Student: The target is an HNH/Endo VII superfamily nuclease toxin domain-containing protein from Jiangella anatolica, possibly just one domain of it: MCGTPAPNLTPEGAGRSGAFNQAKRDSGVPTSMSPSRVLPNVNKRDKVQPGRRYEWDLPSAGGGTRTVVIRDDSKGHFWGPGNSQNRGPHFNTQDGGHYDY

The starting antibody Fv, numbered sequentially along each chain, is: VH: QVQLVQSGAEVRKPGASVKVSCKASGDTSTDYVISWVRQAPGQGLEWMGGIDPSIDVTNYAQAFQGRVTITANESTSTAYMELSSLRSEDTAIYYCARSDTYDTGFDYWGAGTLVTVSS VL: DIQMTQSPSTLSASIGDRVTITCRASEGIHDLLAWYQQKPGKAPKLLIYKSPPGESGAPSRFSGSGSGTDFTLTISSLQPDDFATYYCQQFYYIPWTFGGGTKLEIK

Folding the sequences together gives this model.
Amino acid sequence: MCGTPAPNLTPEGAGRSGAFNQAKRDSGVPTSMSPSRVLPNVNKRDKVQPGRRYEWDLPSAGGGTRTVVIRDDSKGHFWGPGNSQNRGPHFNTQDGGHYDY
Amino acid sequence: QVQLVQSGAEVRKPGASVKVSCKASGDTSTDYVISWVRQAPGQGLEWMGGIDPSIDVTNYAQAFQGRVTITANESTSTAYMELSSLRSEDTAIYYCARSDTYDTGFDYWGAGTLVTVSS
Amino acid sequence: DIQMTQSPSTLSASIGDRVTITCRASEGIHDLLAWYQQKPGKAPKLLIYKSPPGESGAPSRFSGSGSGTDFTLTISSLQPDDFATYYCQQFYYIPWTFGGGTKLEIK
């Protein structure tokens, strides 16, 4: 129950390019659009992790702007030997999507 | 081991454009970012922008936004930097440099391409 | 933009001296800082990136320290090959700005 890893949303055979483009499509970011910002991958405790954080400023449906975030967790996550949540390199979306590459 | 080979020196008049190439050879196994850094005569280093070719992400320093275009061709392992609306203060050596996407610093540099802008 | 203030701009020293070059960021950059060495007519060369010097080829006499806003490069015993210009660079926030450089000259 607890500990089932999030499903991989990368299209089969797509590689890093396809993983990123799928994360963009799923987040409503045009695949040709460059990020507004590229930032370090800093966690909630203000600690730099491997990878990058990409941000886009997009129009909001109700007017104004919204920021879309895709994180590159380029070394993945390790919670200890045998932990079912361990994961290789991937992108994350704000809604919890995981895109292995 | 990676080598970055840049195109040769260029002379241009003000208002023209220049395109410099940077071809990577050697280790092709990891993802990387190619950046462009310039150095005017007797001056320091200035980051202009960069590209992550595998995901086609480009970034530009604000000072060059609208005048610089950075592209890459993965099949030839070549990055390009094009600078338009040249002015005499754009006379500089233009370097390409490579970093690992994991913040390894710029661990490989090209030898530089001198661009001279003179009327 | 994050401004990188490097000091001194010029440093005269003798072979065997211990020297320290400083770099200050206008805002916190964690440990996302690199040091480069540049000799006349040559491209810069990476000396130290937040990790210990290793595969980059930096001699053990070079060391970097600091985090947040204040960083130092120390050369423990100057060798003839060390007379060059040194630059710091931050990798925290685009644009990835450099310090103004420190020219290390023989006394």
């Amino acid at each position: 129950m607890c500990g089932t890893p999030a499903p991989n949303l990368t299209p089969e055979g797509a590689g890093r390019s396809g993983a990123f483009n799928q994360a963009k499509r799923d987040s409503g970011v045009p695949t040709s659009m460059s990020p507004s910002r590229v930032l370090p991958n800093v966690n909630k405790r203000d600690k730099v992790q491997p990878g990058r954080r990409y941000e886009w400023d997009l129009p909001s449906a109700g007017g104004g702007t919204r920021t879309v975030v895709i994180r590159d967790d380029s070394k993945g996550h390790f919670w200890g030997p045998g932990n079912s949540q361990n994961r290789g390199p991937h992108f994350n979306t704000q809604d919890g999507g995981h895109y292995d590459y | 081991q990676v080598q970055l080979v840049q195109s040769g020196a260029e002379v241009r008049k003000p208002g023209a454009s220049v395109k410099v190439s940077c071809k990577a050879s050697g280790d092709t196994s990891t993802d990387y970012v190619i950046s462009w850094v310039r150095q005017a005569p007797g001056q320091g280093l200035e980051w202009m922008g960069g590209i992550d070719p595998s995901i086609d992400v480009t970034n530009y320093a604000q000072a060059f936004q609208g005048r610089v275009t950075i592209t890459a061709n993965e099949s030839t392992s070549t990055a390009y930097m094009e600078l338009s609306s040249l002015r005499s203060e754009d006379t500089a050596i233009y370097y390409c440099a490579r970093s690992d996407t994991y913040d390894t610093g710029f661990d490989y540099w090209g030898a530089g391409t001198l661009v001279t802008v003179s009327s | 933009d994050i401004q990188m203030t490097q000091s001194p701009s010029t440093l005269s020293a003798s072979i065997g001296d211990r020297v320290t070059i400083t770099c200050r960021a206008s805002e916190g950059i964690h440990d996302l800082l690199a040091w480069y060495q540049q000799k006349p007519g040559k491209a810069p060369k990476l000396l130290i990136y937040k990790s210990p010097p290793g595969e980059s080829g930096a001699p053990s006499r070079f060391s970097g320290s600091g985090s947040g806003t204040d960083f130092t490069l120390t050369i423990s015993s100057l060798q003839p090959d060390d007379f060059a210009t040194y630059y710091c660079q931050q990798f925290y926030y685009i644009p990835w700005t450099f310090g103004g450089g420190t020219k290390l000259e023989i006394k």

Where is the site?

Tutor: It spans target R16, S17 and F20 in helices; V38, P40, R52, Y54 and F91 in strands; and P35, V48 through G51, S74, K75 and Y101 in loops. All structures and binding changes here are computed predictions, not observations. Each round is compared with the parent sequence, the best design so far.

Student: Is the heavy I55A variant a weaker or stronger partner for the target?

Tutor: Far weaker, by prediction. Heavy I55, in CDR-H2, rests against target R16, F20 and Y54, and with alanine no reliable complex emerges. A lone methyl probably cannot cover those aromatic rings and the arginine's hydrocarbon stem.

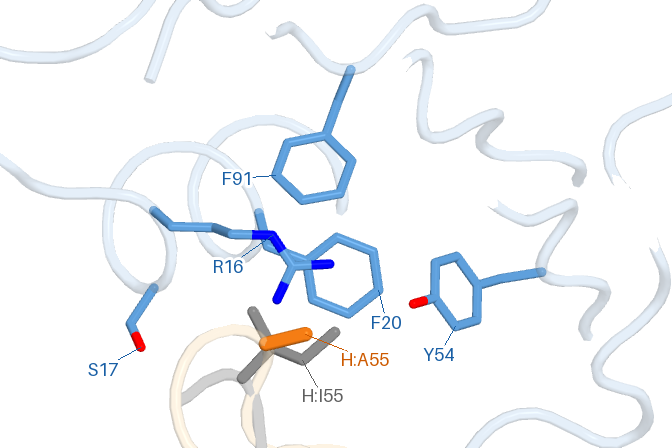
Heavy I55A near target R16, F20 and Y54, with the old side chain gray, the new one orange and target residues blue. Only one of the repeated predictions is pictured each time, with dashes for its possible hydrogen bonds; the discussion ignores those that don't recur across predictions.

Student: Does heavy Y102L improve or spoil binding?

Tutor: Neither, in the model. This CDR-H3 tyrosine lies against target S74, while leucine meets P50, S74 and K75. The ring seems dispensable, but wider nonpolar contact earns nothing, so the parent sequence stays.

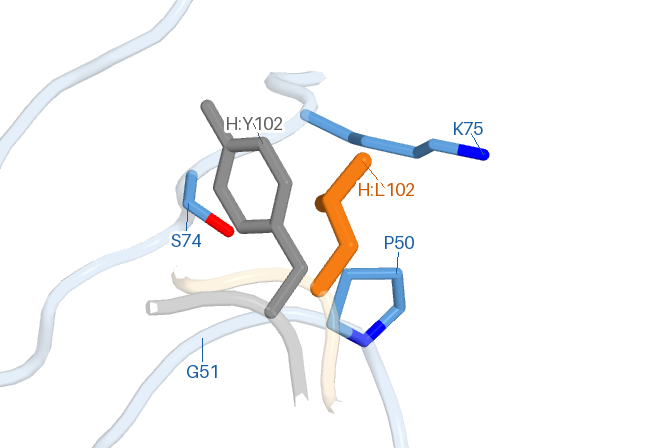
Heavy Y102L beside target P50, S74 and K75.

Student: Which binds more strongly, the parent sequence or heavy I55D with heavy N59K?

Tutor: The parent sequence, by a large predicted margin. Heavy N59, also in CDR-H2, only grazes target P35 and V38, and the variant has no dependable placement. Putting a charge where I55 covers target F20 and Y54 is plausibly costly, even with R16 nearby, but the blame cannot be divided between the substitutions.

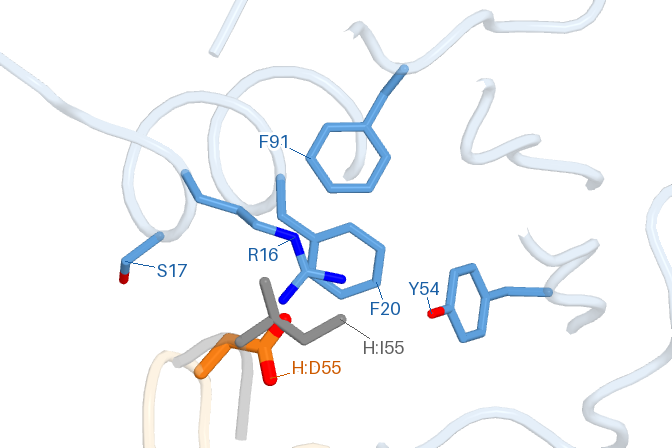
Heavy I55D, laid onto the earlier design's pose, near target R16, F20 and Y54.

Student: Do heavy V57G and heavy T101D together make a weaker or stronger partner?

Tutor: A much weaker one, the model suggests. Heavy V57, in CDR-H2, nestles against target F20, P35 and Y54, while heavy T101, in CDR-H3, just brushes target R52. The variant finds no convincing fit. Glycine removes a nonpolar side chain and loosens the backbone, but the new aspartate could also contribute.

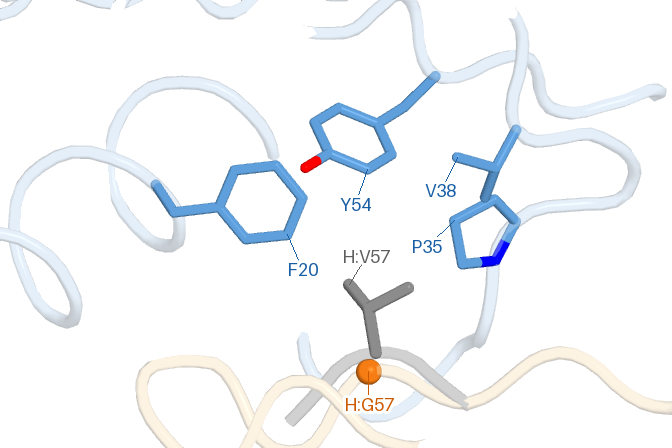
Heavy V57G, laid onto the earlier design's pose, near target F20, P35 and Y54.

Student: Does heavy T58H help or harm binding?

Tutor: It is predicted to do neither. Threonine and histidine both merely skim target S34, so this CDR-H2 position seems peripheral. The substitution is not kept.

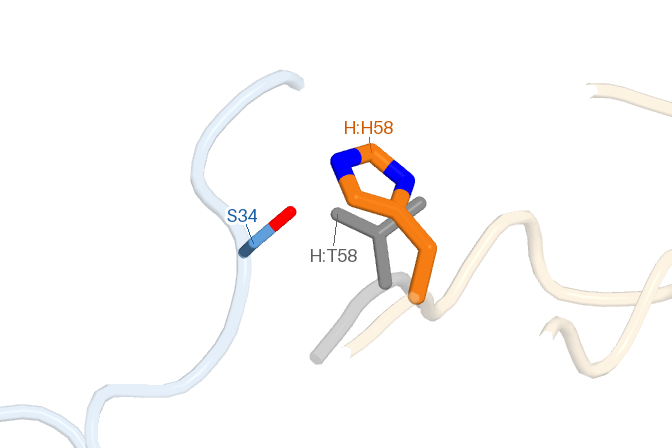
Heavy T58H beside target S34.

Student: How does heavy D103M rank against the parent sequence?

Tutor: They look equivalent in the prediction. This CDR-H3 aspartate has no consistent target contact here, whereas methionine reaches target R52. Lying against a flexible, charged side chain may be worth little, and D103 stays.

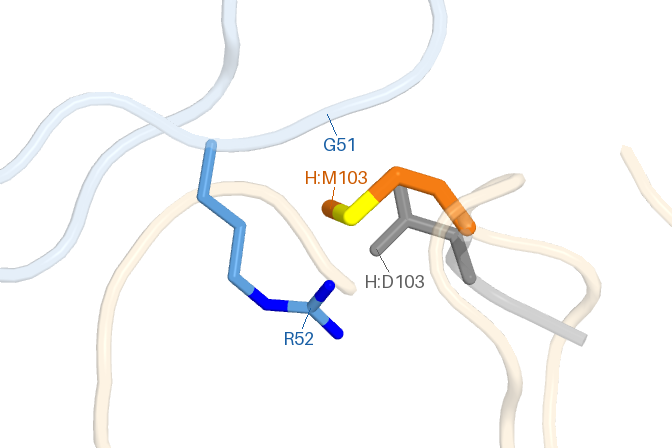
Heavy D103M near target G51 and R52.

Student: Is light I94Y a weaker or stronger partner?

Tutor: Stronger, by prediction. The isoleucine in CDR-L3 hardly reaches target V38, but tyrosine settles against it. The longer, flat side chain probably covers that nonpolar strand residue better. Light I94Y joins the parent sequence.

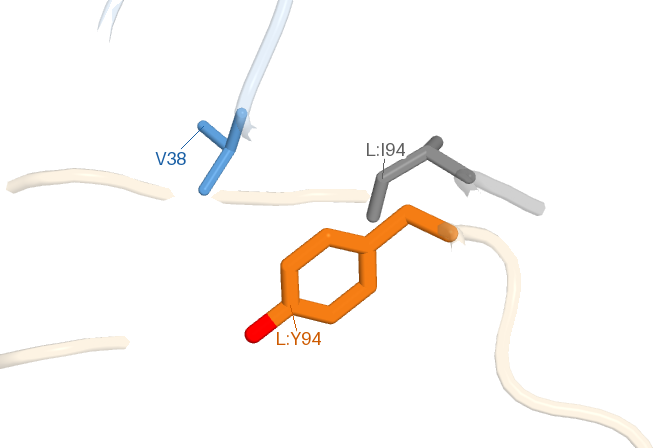
Light I94Y beside target V38.

Student: Does heavy S54N improve or spoil binding?

Tutor: The model shows no real change. Heavy S54, in CDR-H2, hydrogen-bonds to target R16 and makes a backbone hydrogen bond with target S17. Asparagine keeps a bond to R16 and leans against it, but loses the S17 link. That may be an even trade, and serine stays.

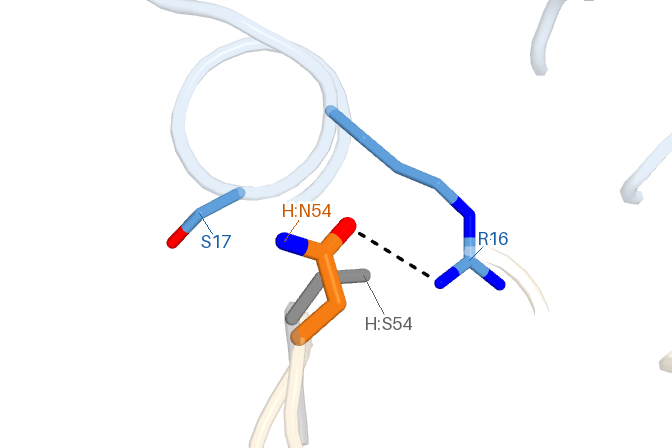
Heavy S54N near target R16 and S17.

Student: Which binds more strongly, heavy D103E or the parent sequence?

Tutor: Neither, as computed. The aspartate now skirts target P50 and K75, and glutamate only skirts G51. Extending the acid creates no firm interaction, so it is not adopted.

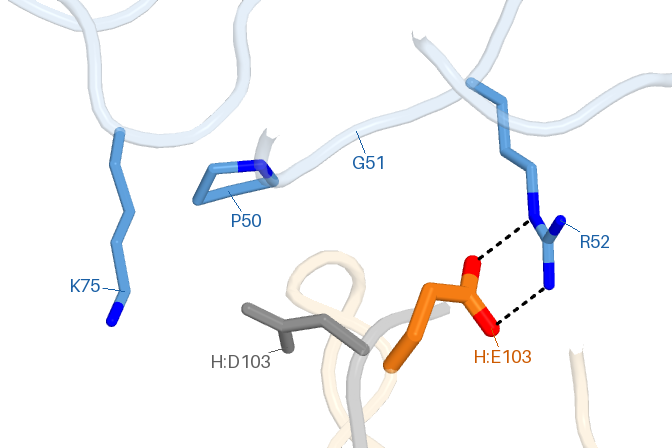
Heavy D103E near target P50, G51, R52 and K75.

Student: Is heavy S54L a weaker or stronger partner?

Tutor: Weaker, the prediction says. Leucine retains the backbone bond with target S17 but cannot replace serine's hydrogen bond to R16. A new backbone bond between heavy T101 and target R52 does not rescue it. Since asparagine is tolerated, a polar partner for R16 seems to be what matters.

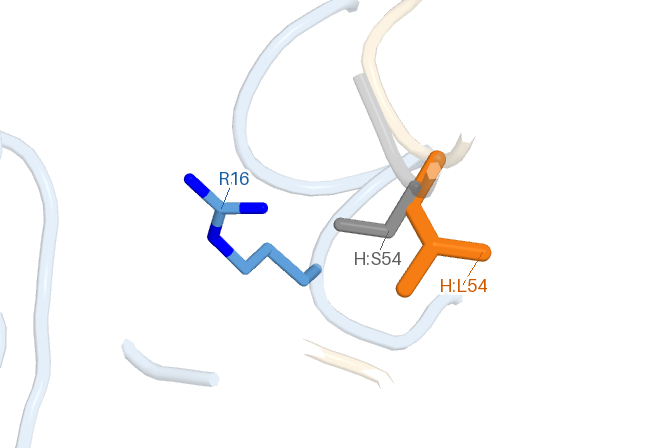
Heavy S54L beside target R16.

Student: Does heavy V57A help or harm binding?

Tutor: It is expected to harm it badly. Valine's fit against target F20, P35 and Y54 gives way to no trustworthy complex at all. This time the position changes alone, so its branched, nonpolar bulk appears important in its own right.

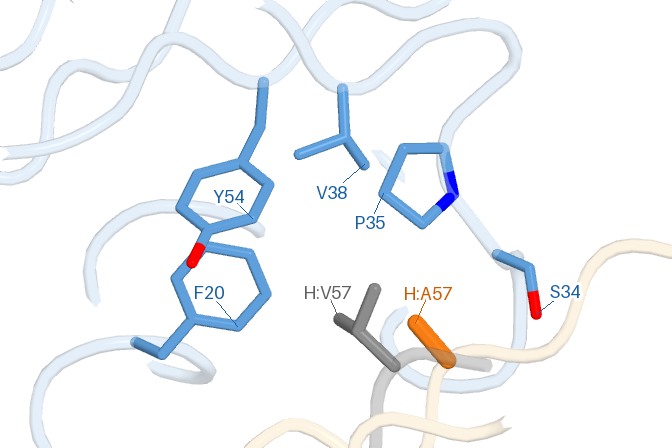
Heavy V57A near target F20, P35 and Y54.

Student: How does heavy D52Y rank against the parent sequence?

Tutor: Far below it in predicted binding. Heavy D52, in CDR-H2, forms a salt bridge with target R16. Tyrosine removes the negative charge and adds bulk, and the model cannot place the variant reliably.

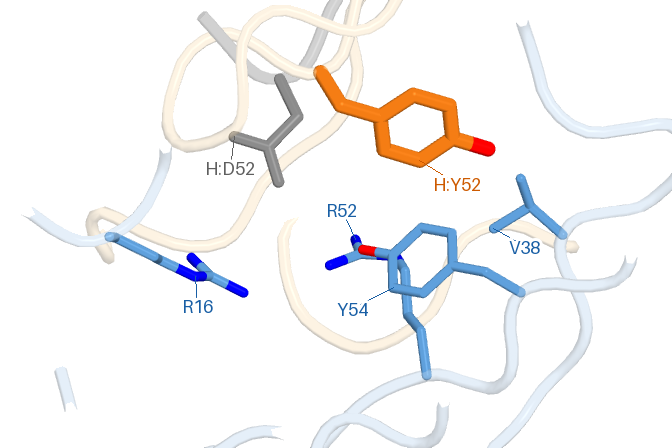
Heavy D52Y near target R16, V38, R52 and Y54.

Student: Is heavy D52W a weaker or stronger partner?

Tutor: Far weaker, as modelled. The salt bridge to target R16 is again forfeited, with no credible arrangement in its place. Aromatic rings can stack on arginine, but neither serves here. Both are large and neutral, so lost charge and crowding cannot be told apart.

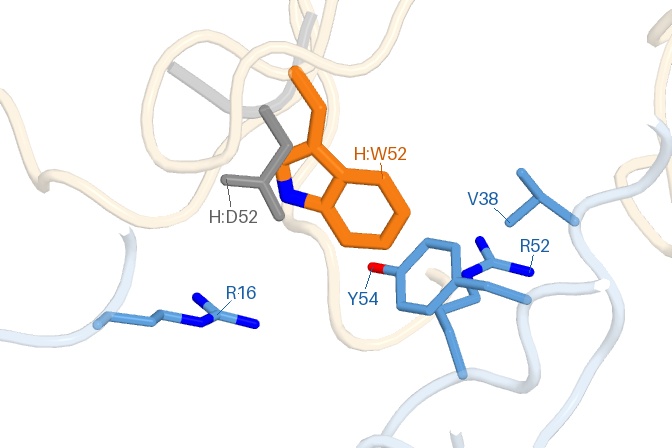
Heavy D52W near target R16, V38, R52 and Y54.

Student: Do heavy T58I and heavy Y102R together improve or spoil binding?

Tutor: They greatly improve predicted binding. Heavy position 58 has no lasting target contact before or after. Heavy Y102, which in the current parent sequence leans on target R52, becomes an arginine lying against target S74. These contacts do not explain so large a gain, and neither substitution is tested alone. Both enter the parent sequence.

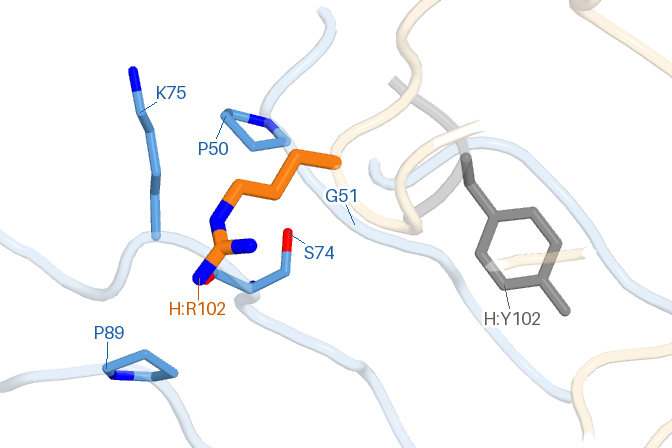
Heavy Y102R, with the old binder laid onto the new pose, near target P50, S74 and K75.

Student: Which binds more strongly, light Y92L or the parent sequence?

Tutor: The variant comes out stronger in the model. This CDR-L3 tyrosine rests on target P40. Leucine meets both P40 and V48, and makes a backbone hydrogen bond with target R52. Elsewhere, light F91 gains a backbone bond with R52, heavy T101 gains one with target S74, and heavy N59 closes onto target V38.

There are losses too: heavy D31's salt bridge to target R16, light H30's hydrogen bond to target D46, and light L32's contact with P40. The smaller side chain may let the antibody settle differently, for a net gain. Light Y92L is carried forward.

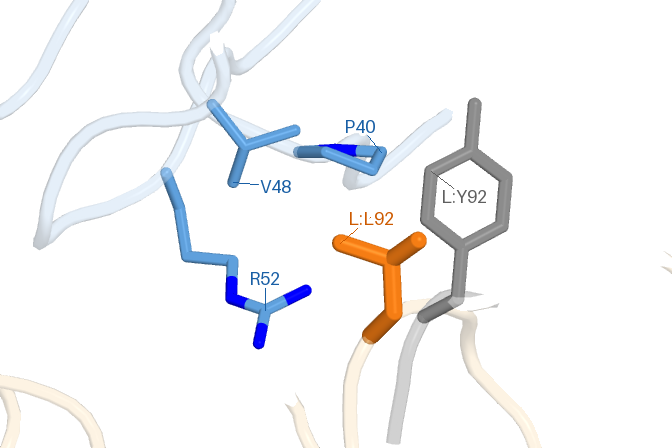
Light Y92L near target P40, V48 and R52.

Student: Is heavy T101W a weaker or stronger partner?

Tutor: Much weaker, by prediction. Tryptophan presses against target S74 and K75, but the backbone bond that threonine makes with S74 disappears, as does heavy R102's contact with it. The big ring probably displaces CDR-H3 from that target loop.

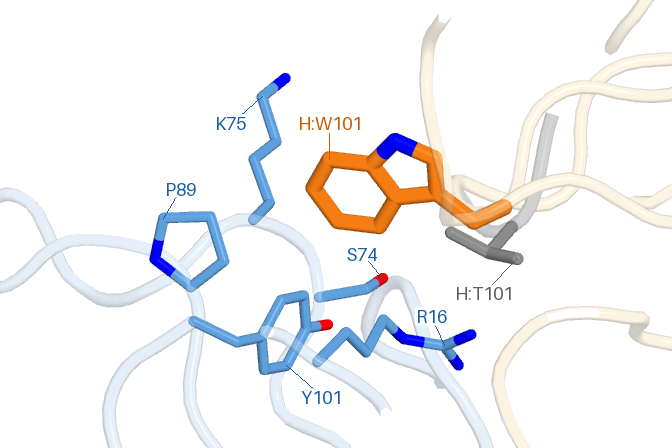
Heavy T101W near target R16, S74 and K75.

Student: Does light Y94K improve or spoil binding?

Tutor: It spoils it severely in the model. Tyrosine now lies against target V38 and R52, whereas lysine puts a positive charge close to that arginine. The backbone bonds linking light F91 and L92 with R52 vanish, along with heavy D103's hydrogen bond to the backbone of target G51. Repulsion and lost packing plausibly unsettle the whole area.

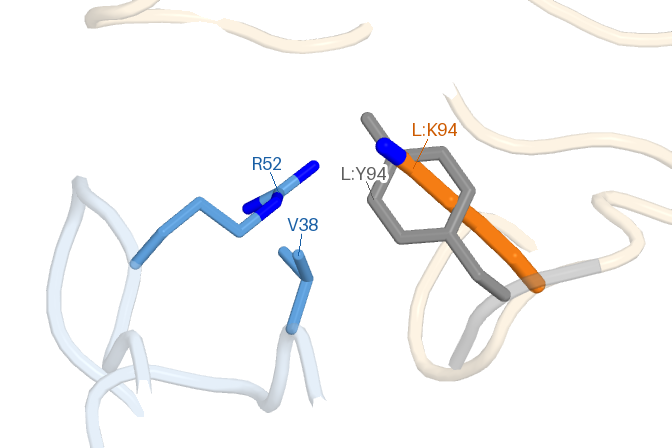
Light Y94K beside target V38 and R52.

Student: Which design is best overall?

Tutor: The one carrying heavy T58I and Y102R with light I94Y and Y92L. It has a confidently modelled interface and is predicted to bind far better than the start: VH: QVQLVQSGAEVRKPGASVKVSCKASGDTSTDYVISWVRQAPGQGLEWMGGIDPSIDVINYAQAFQGRVTITANESTSTAYMELSSLRSEDTAIYYCARSDTRDTGFDYWGAGTLVTVSS VL: DIQMTQSPSTLSASIGDRVTITCRASEGIHDLLAWYQQKPGKAPKLLIYKSPPGESGAPSRFSGSGSGTDFTLTISSLQPDDFATYYCQQFLYYPWTFGGGTKLEIK

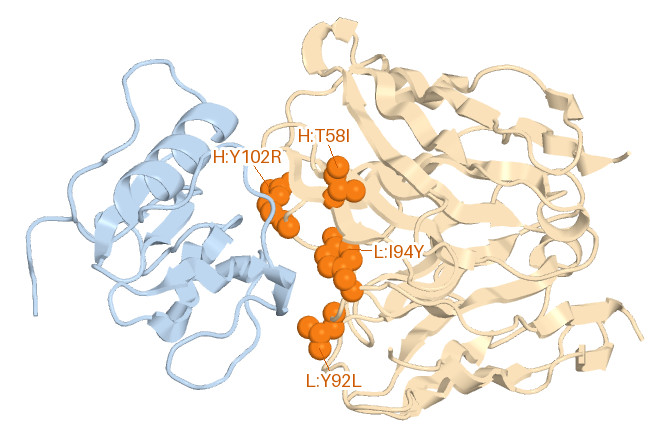
The final complex, with the target pale blue, the binder pale orange and side chains that differ from the start as orange spheres.

Student: What does this target want from a binder?

Tutor: Around target R16, the predictions favor aspartate at heavy 52 for the salt bridge and a small hydrogen-bonding residue, serine or asparagine, at heavy 54. Over the patch formed by target F20, P35 and Y54, they favor branched nonpolar side chains, heavy I55 and V57.

On the light chain, they favor tyrosine at 94 against target V38 and R52, and leucine at 92 against target P40 and V48, with light 91 and 92 making backbone bonds to R52. Near target S74 and K75, they favor compact threonine at heavy 101, and heavy R102 in combination with heavy I58. Heavy D103 ends up in a salt bridge with target R52, although it tolerates replacement in earlier parent sequences.

They argue against shrinking heavy 55 or 57, putting large aromatics at heavy 52 or 101, making heavy 54 nonpolar, and placing a positive charge at light 94 beside target R52.